# Side-chain swaps in a minibinder against a bacterial Fido domain protein

The starting design is a 78-residue minibinder that lays two helices and their connecting loop against its target, a bacterial Fido domain-containing protein.

Target sequence: MAGPIYTWAGRYRQVNVSKGSFHFAAAAQIPRLMAEFETGPLRKFTPCQFPSQDEVVRAIAVVHTELMLIHPFRDGNGRVGRLLAILMALQAGLPPLNFGGIAGRKRREYFAAIRAGMDRDYNPMERVFSAVIRRTLQIS

Starting binder: DEDEDEDEEEERSELRILQRLFRIVLRNGPLSRESGRKLMRELRKFLSRFPPAAALEFFRKFAGMLSLLGGEDDDEDQ

Backbone model:
């Protein structure tokens, strides 16, 4: 392997991607960043079995934001991120999360919440997932 | 030709990474039988975008993962 320490470097995107002026992680750094994600926030906040809803929301928000900031694939990052959040919610005893409320203005707020994670500010994403959980419980 | 091989590898890589992430999350926090069924339903929705062969491979490996999570369930309801 010519790149970093991971034998699976070709499993992630090998091209840089951006959304507008925002640049996701450089492709060469993705294997390292994913390993750090797996051993750091993912391990810290899972199993998602915390005593308060606020702690559950924070766990899901931090994990989701960090994964979305890395953006490890050319496509499907949102689908993978949402499915991982659903798994964590199920561990917390919640129903599978419904993301149907993220449209229009809420979609812009969601992307801004991802960007806020660049400064380790997860409060915006906590608000997003609080609303997702509220909607999920109303339609269950 | 070579583009087809890259697309198939990318799809398999996405599923392999998802399986790895799920293994980490479920390692010390098994799901109840009910939550596991709900997860399988969500996985089927997610996997509907993949070729059937890739989806079946994922389910086969994931079923093994679920048995590690607490397959000693005494529930006699088949």

The binder's first helix runs from target R11 and F73 across a nonpolar patch formed by target L42, L83, L84 and L87. The loop meets target Q91, and the second helix returns past target L90 toward R79. All structures and binding outcomes here are computed predictions, not measurements. Each step applies its swaps to the baseline, meaning the best design so far.

## Step 1: V25T and L31D

Binder V25, in the first helix, packs against target L42, T46 and L87, and its backbone hydrogen-bonds to target Q91. Binder L31, in the loop, touches target L87, L90 and Q91. Relative to the baseline, V25T with L31D is predicted to weaken the association greatly. No reliable pose emerges, probably because a hydroxyl and a negative charge are costly to bury against leucines.

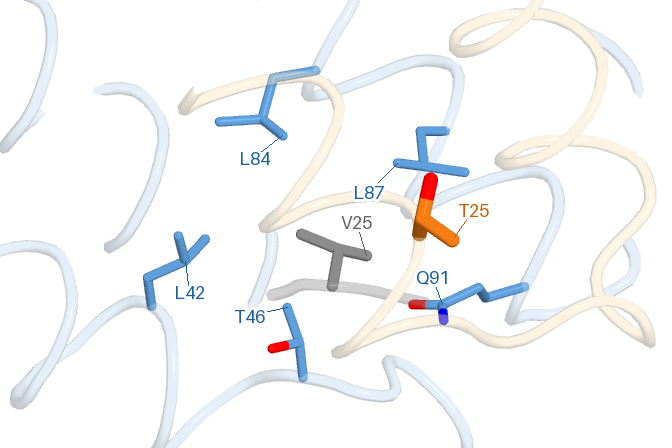
V25T overlaid on the baseline pose near target L42, T46 and L87, with the old side chain gray, the new one orange and target residues blue. Only one of the repeated predictions is pictured each time, with dashes for its possible hydrogen bonds; the description keeps to bonds found in a majority of the models.

## Step 2: N28W and L39F

Binder N28, in the loop, rests on target P47, while binder L39, in the second helix, meets target L87 and L90. Predicted affinity with N28W and L39F is essentially unaltered, so the baseline stays. The tryptophan still touches target P47 and the phenylalanine additionally reaches target L83 and I86, but binder L18 loses L83. The larger rings may merely redistribute the packing.

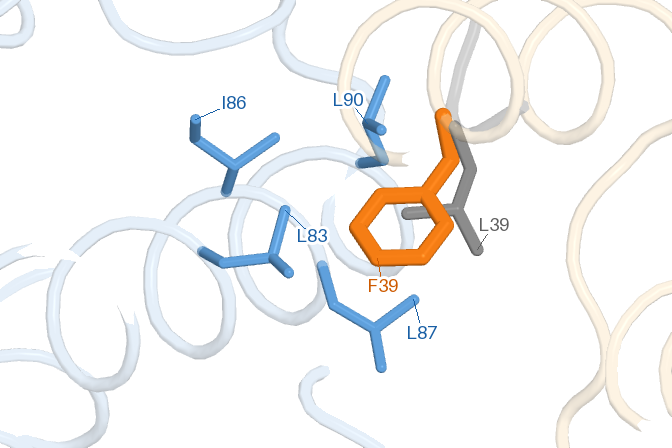
L39F beside target L83, I86, L87 and L90.

## Step 3: L26W and F46I

Binder L26, in the first helix, touches target L87, and binder F46, in the second, covers target R79, V80 and L83. The L26W and F46I variant is expected to be far less able to bind. The pose shifts, the tryptophan meets target Q91 instead, and the isoleucine keeps only target L83. A new salt bridge from binder E14 to target R79 apparently cannot offset the lost nonpolar packing.

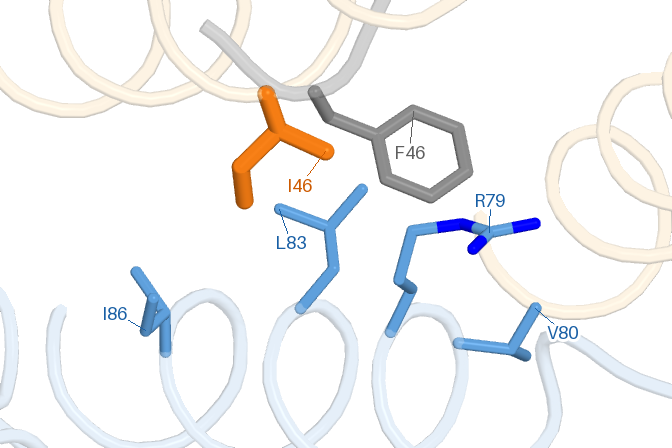
F46I with target R79, V80, L83 and I86.

## Step 4: V25H and L31M

Binder V25 and L31 both lie against target L87, near Q91. Compared with the baseline, V25H with L31M sharply weakens the modelled association. The binder finds no dependable placement. Methionine is a mild substitute for leucine, so suspicion falls on the bulky, polar histidine, though the pair cannot be separated.

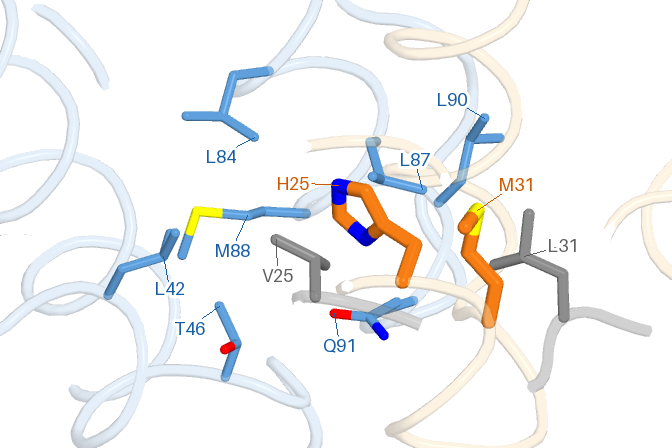
V25H and L31M overlaid on the baseline pose among target L42, T46, L87, L90 and Q91.

## Step 5: S13I and E14L

Early in the first helix, binder S13 touches target R11, and binder E14 lies against target F73 and V80. Predicted affinity with S13I and E14L is severely compromised. No convincing pose remains, leaving no contacts to explain why. Making these two positions more hydrophobic is evidently not enough.

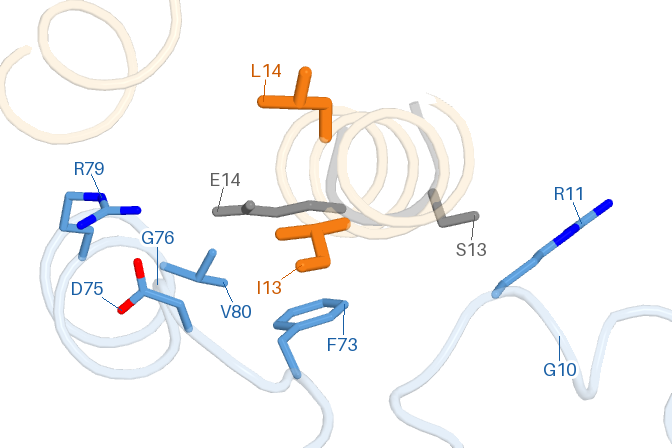
S13I and E14L overlaid on the baseline pose near target R11, F73 and V80.

## Step 6: V25I and F46L

Binder V25 sits among target L42, T46 and L87, and binder F46 spans target R79, V80 and L83. The V25I and F46L variant is predicted to be much less able to bind. The isoleucine keeps the valine's contacts, but the pose moves and both binder L46 and E14 lose target V80. Leucine may be a poor stand-in for the broad aromatic ring, although the larger residue at 25 could also contribute.

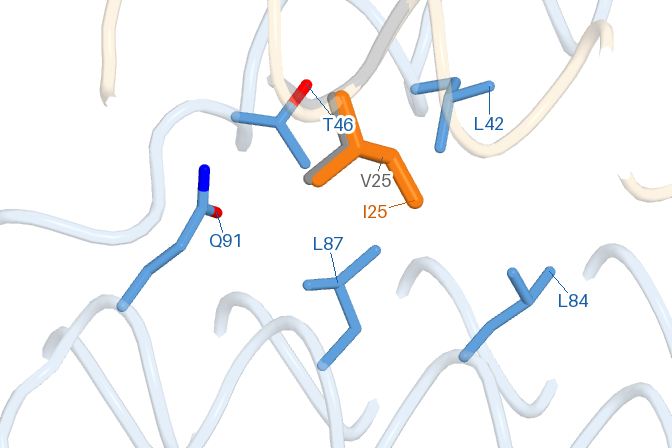
V25I among target L42, T46, L84, L87 and Q91.

## Step 7: L26T and R49G

Binder L26 contacts target L87, while binder R49, in the second helix, lies against the like-charged target R79. Relative to the baseline, L26T with R49G is predicted to weaken the association. The threonine still reaches target L87, the glycine makes no lasting contact, and binder R27 gains hydrogen bonds to the backbone of target R43 and T46. Relief from charge repulsion may be outweighed by lost packing and glycine's tendency to destabilize helices.

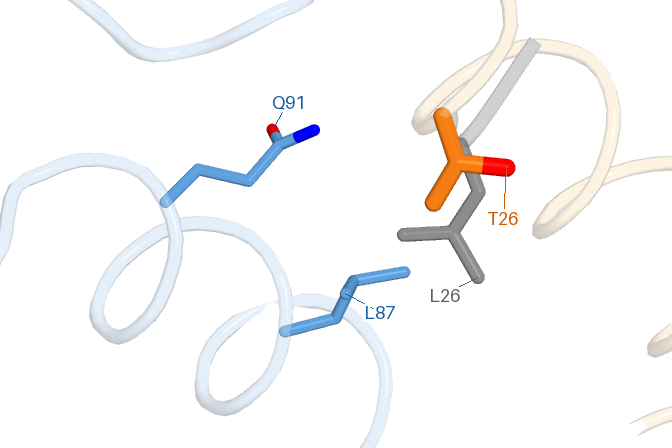
L26T near target L87 and Q91.

## Step 8: V25L and E42Q

Binder V25 packs on target L42, T46 and L87, and binder E42, in the second helix, touches target I86 and P96. Computed affinity with V25L and E42Q falls steeply. The glutamine keeps both contacts and the leucine adds target L84, yet binder L31 loses target L90 and binder E14 loses target V80. The longer side chain at 25 may pry neighbouring packing apart.

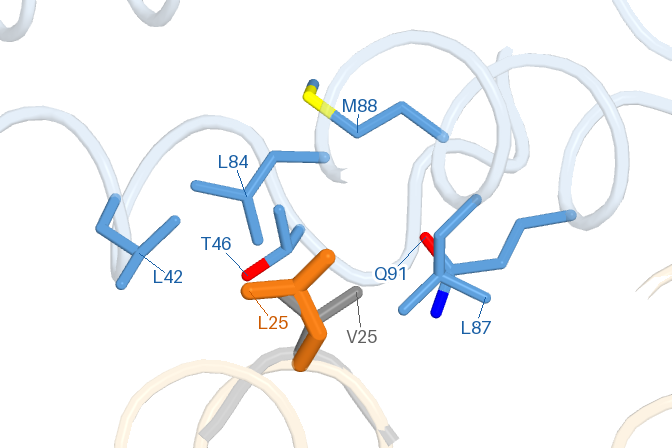
V25L with target L42, T46, L84, L87 and Q91.

## Step 9: S13Q and E14M

Binder S13 lies beside target R11, and binder E14 holds its charge near the nonpolar target F73 and V80. The S13Q and E14M variant is expected to be better able to bind, and it becomes the baseline. Both residues keep their partners, and binder R27 gains hydrogen bonds to the backbone of target R43 and T46. Flexible methionine may fit where branched leucine does not, while glutamine may suit the arginine better than isoleucine does. Neither swap can take the credit alone.

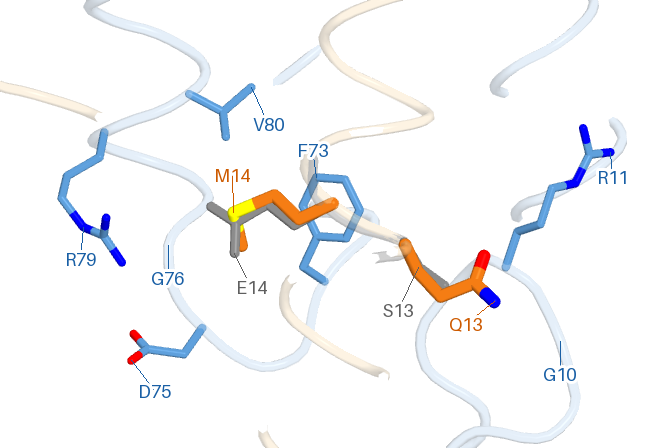
S13Q and E14M near target G10, R11, F73 and V80.

## Step 10: I24W and L31W

Binder I24, in the first helix, packs on target E38 and L42, and binder L31 touches target L87, L90 and Q91. Against the new baseline, I24W with L31W greatly weakens the predicted association. The model yields no trustworthy pose, plausibly because one or both indole rings are too large for the space available.

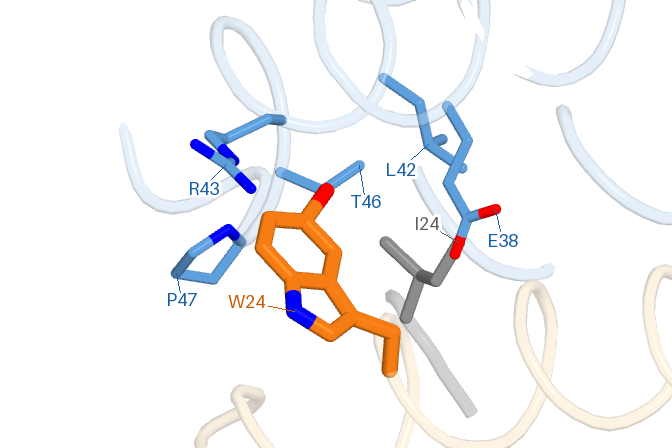
I24W beside target E38, L42, R43 and T46.

## Step 11: L18Y and F46M

Binder L18, in the first helix, shares target L83 with binder F46, which also covers target R79 and V80. Predicted affinity with L18Y and F46M is badly compromised. In a shifted pose, the tyrosine meets target R79 and hydrogen-bonds to the backbone of V80, while the methionine loses V80 and binder R27 leaves target R43. All three replacements of F46 accompany a shift, suggesting that its ring helps seat the binder.

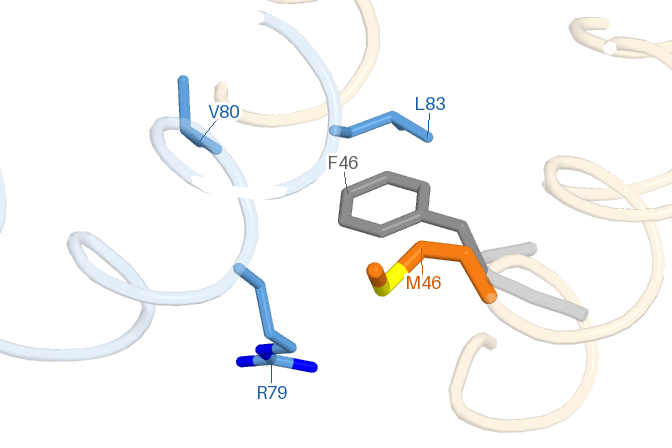
F46M with target R79, V80 and L83.

## Step 12: V25H and L39D

Binder V25 and L39 approach target L87 from different helices, with L39 also touching target L90. The V25H and L39D variant is predicted to be far less able to bind. No credible pose is found. A polar ring and a carboxylate would both face leucines, which offer nothing to replace their lost hydration.

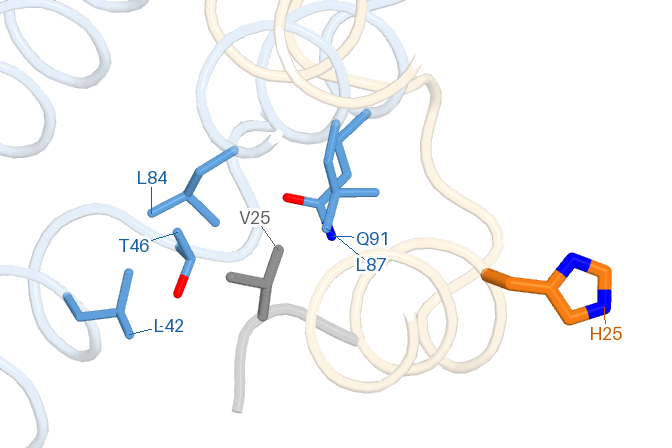
V25H overlaid on the baseline pose near target L42, T46 and L87.

## Step 13: R27Q and K38L

Binder R27 hydrogen-bonds to target R43 and T46, despite sharing the charge of R43. Binder K38, in the second helix, lies on target L90 and P96. Relative to the baseline, R27Q with K38L leaves the predicted association about the same and is not kept. The glutamine only grazes target R43, while the leucine retains the lysine's partners. The lost hydrogen bonds may matter little, or reduced repulsion and nonpolar packing may compensate.

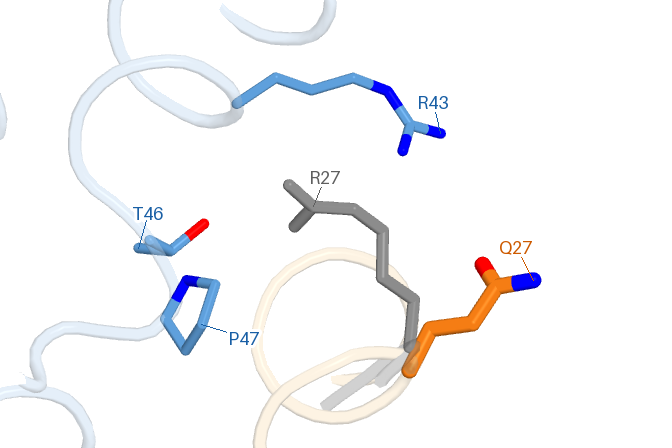
R27Q near target R43, T46 and P47.

## Step 14: M14Q and F22Y

In the first helix, binder M14 touches target F73 and V80, and binder F22 sits on target L83, L84 and L87. Modelled affinity with M14Q and F22Y declines. The glutamine and tyrosine hydrogen-bond to the backbone of target D75 and L83, respectively, but binder Q14 and F46 lose target V80, and binder L39 loses target L87. The new bonds probably do not repay the burial of polar groups.

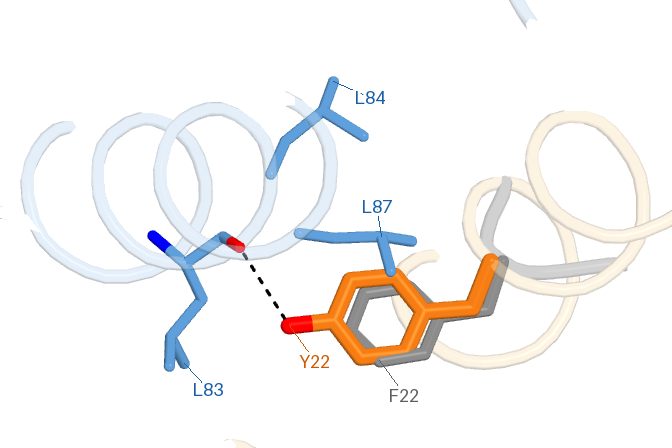
F22Y against target L83, L84 and L87.

## Step 15: F50H and P51Y

Binder F50, at the end of the second helix, just brushes target R79, and binder P51, in the following loop, has no consistent contact. The F50H and P51Y variant is expected to be better able to bind, and it becomes the baseline. The histidine packs on target R79 and the tyrosine hydrogen-bonds to it. Polar aromatic rings plausibly suit this arginine well enough to outweigh lost packing elsewhere, including that of binder F46 on target V80.

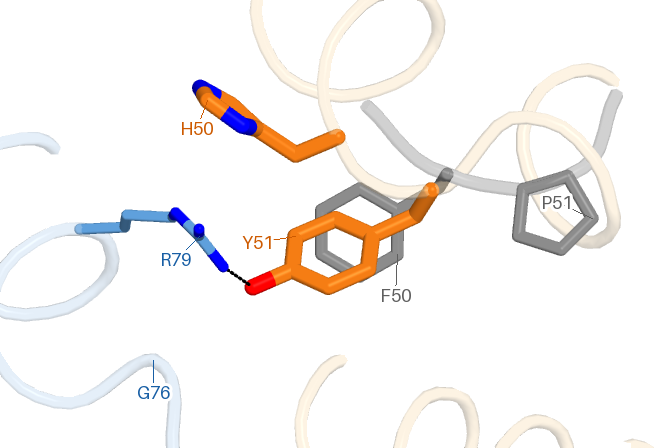
F50H and P51Y near target G76 and R79, with the preceding binder overlaid on the variant's pose.

## Step 16: V25L and L39M

Binder V25 touches target L42, T46 and L87, and binder L39 touches target L87 and L90. Compared with the updated baseline, V25L with L39M is predicted to weaken the association. Both new side chains reach target Q91, but binder L25 loses target L42, binder L26 loses target L87, and binder G29 loses its backbone hydrogen bond to Q91. The longer residues seem to disturb the fit around the loop.

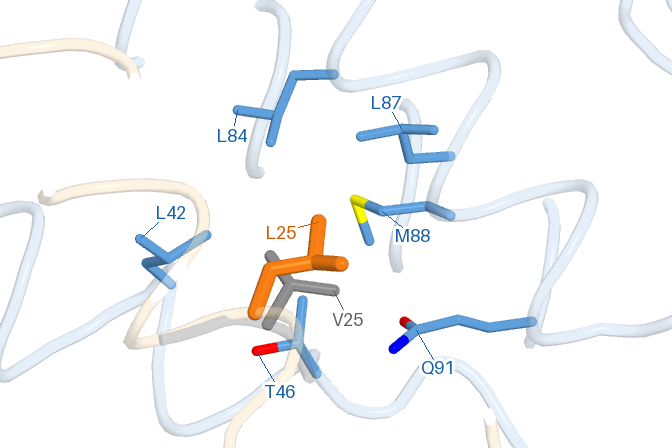
V25L among target L42, T46, L87 and Q91.

## Step 17: R33K and L39M

Binder R33, in the second helix, has no persistent target contact, whereas binder L39 rests on target L87 and L90. Predicted affinity with R33K and L39M is reduced. The lysine also stays clear of the target. The methionine adds target Q91, while binder V25 and L26 lose target L87, making it the likelier cause.

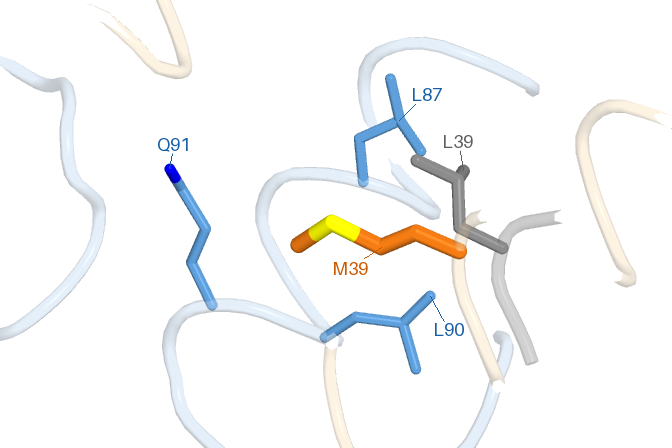
L39M beside target L87, L90 and Q91.

## Step 18: R16K and L39M

Binder R16, in the first helix, makes no regular contact in this baseline, and binder L39 packs on target L87 and L90. The R16K and L39M variant is expected to be less able to bind. The lysine scarcely reaches target R11, and binder V25 and L26 again lose target L87. A decline with three different partner swaps suggests that methionine at 39 unsettles the neighbouring helix.

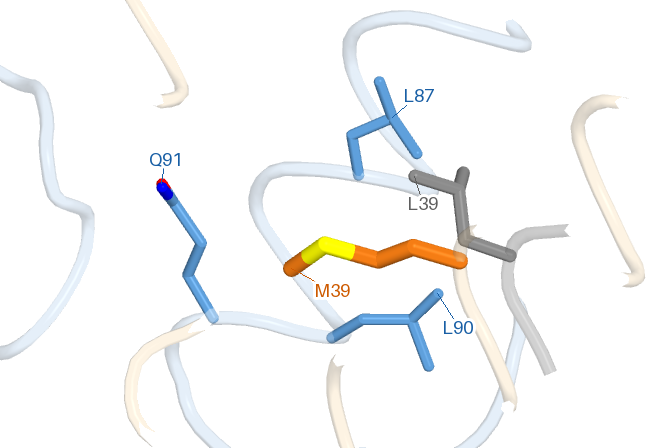
L39M with target L87, L90 and Q91.

## Step 19: F22I and N28G

Binder F22 covers target L83, L84 and L87, while binder N28 now only skims target P47 and Q49. Relative to the baseline, F22I with N28G weakens the predicted association. The isoleucine retains only target L87, the glycine hardly touches target P47, and binder G29 loses its bond to target Q91. The smaller residue at 22 probably leaves the patch underfilled, and glycine may loosen the loop.

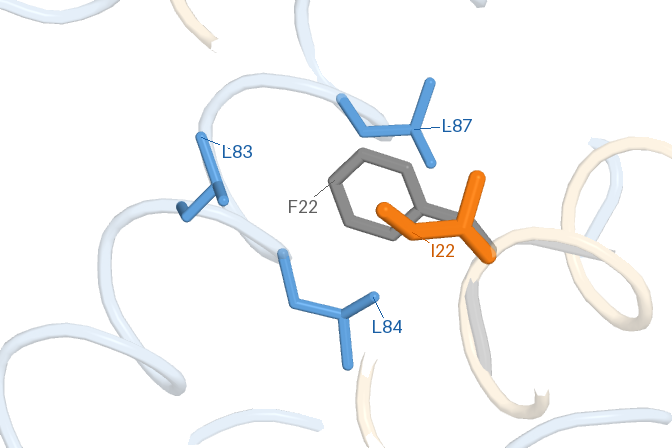
F22I near target L83, L84 and L87.

## The resulting design

The best design is that of step 15, carrying S13Q, E14M, F50H and P51Y. It is predicted to bind better than the starting design, with a confidently modelled interface.

Final binder: DEDEDEDEEEERQMLRILQRLFRIVLRNGPLSRESGRKLMRELRKFLSRHYPAAALEFFRKFAGMLSLLGGEDDDEDQ

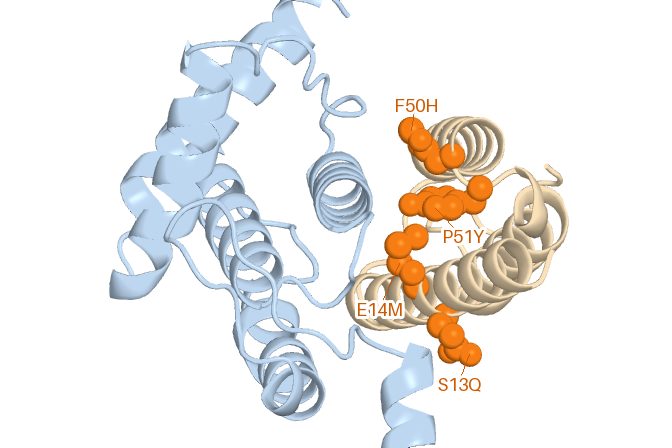
The whole final complex, with the target pale blue, the binder pale orange and side chains that differ from the start as orange spheres.

## What this target wants

The predictions favor closely fitted nonpolar side chains over target L42, L83, L84, L87 and L90. Binder L21, F22, I24, V25, L26, L31 and L39 supply this core, with the backbone of V25 and G29 hydrogen-bonding to target Q91. Compact valine is favored at 25, leucine at 31 and phenylalanine at both 22 and 46, while 39 takes leucine and appears to tolerate phenylalanine. Because swaps come in pairs, these individual preferences are inferences.

The predicted gains lie at the edge of that core: binder Q13 with flexible M14 beside target R11, F73 and V80, and the polar aromatic pair H50 and Y51 at target R79. Binder positions 27, 28 and 38 appear more permissive.

The predictions argue against polar or charged groups on the leucine patch, extra bulk at binder 24, 25 and 31, methionine at 39, loss of the ring at 22 or 46, and isoleucine at 13 paired with leucine at 14. A new contact seems worthwhile only when the central packing survives it.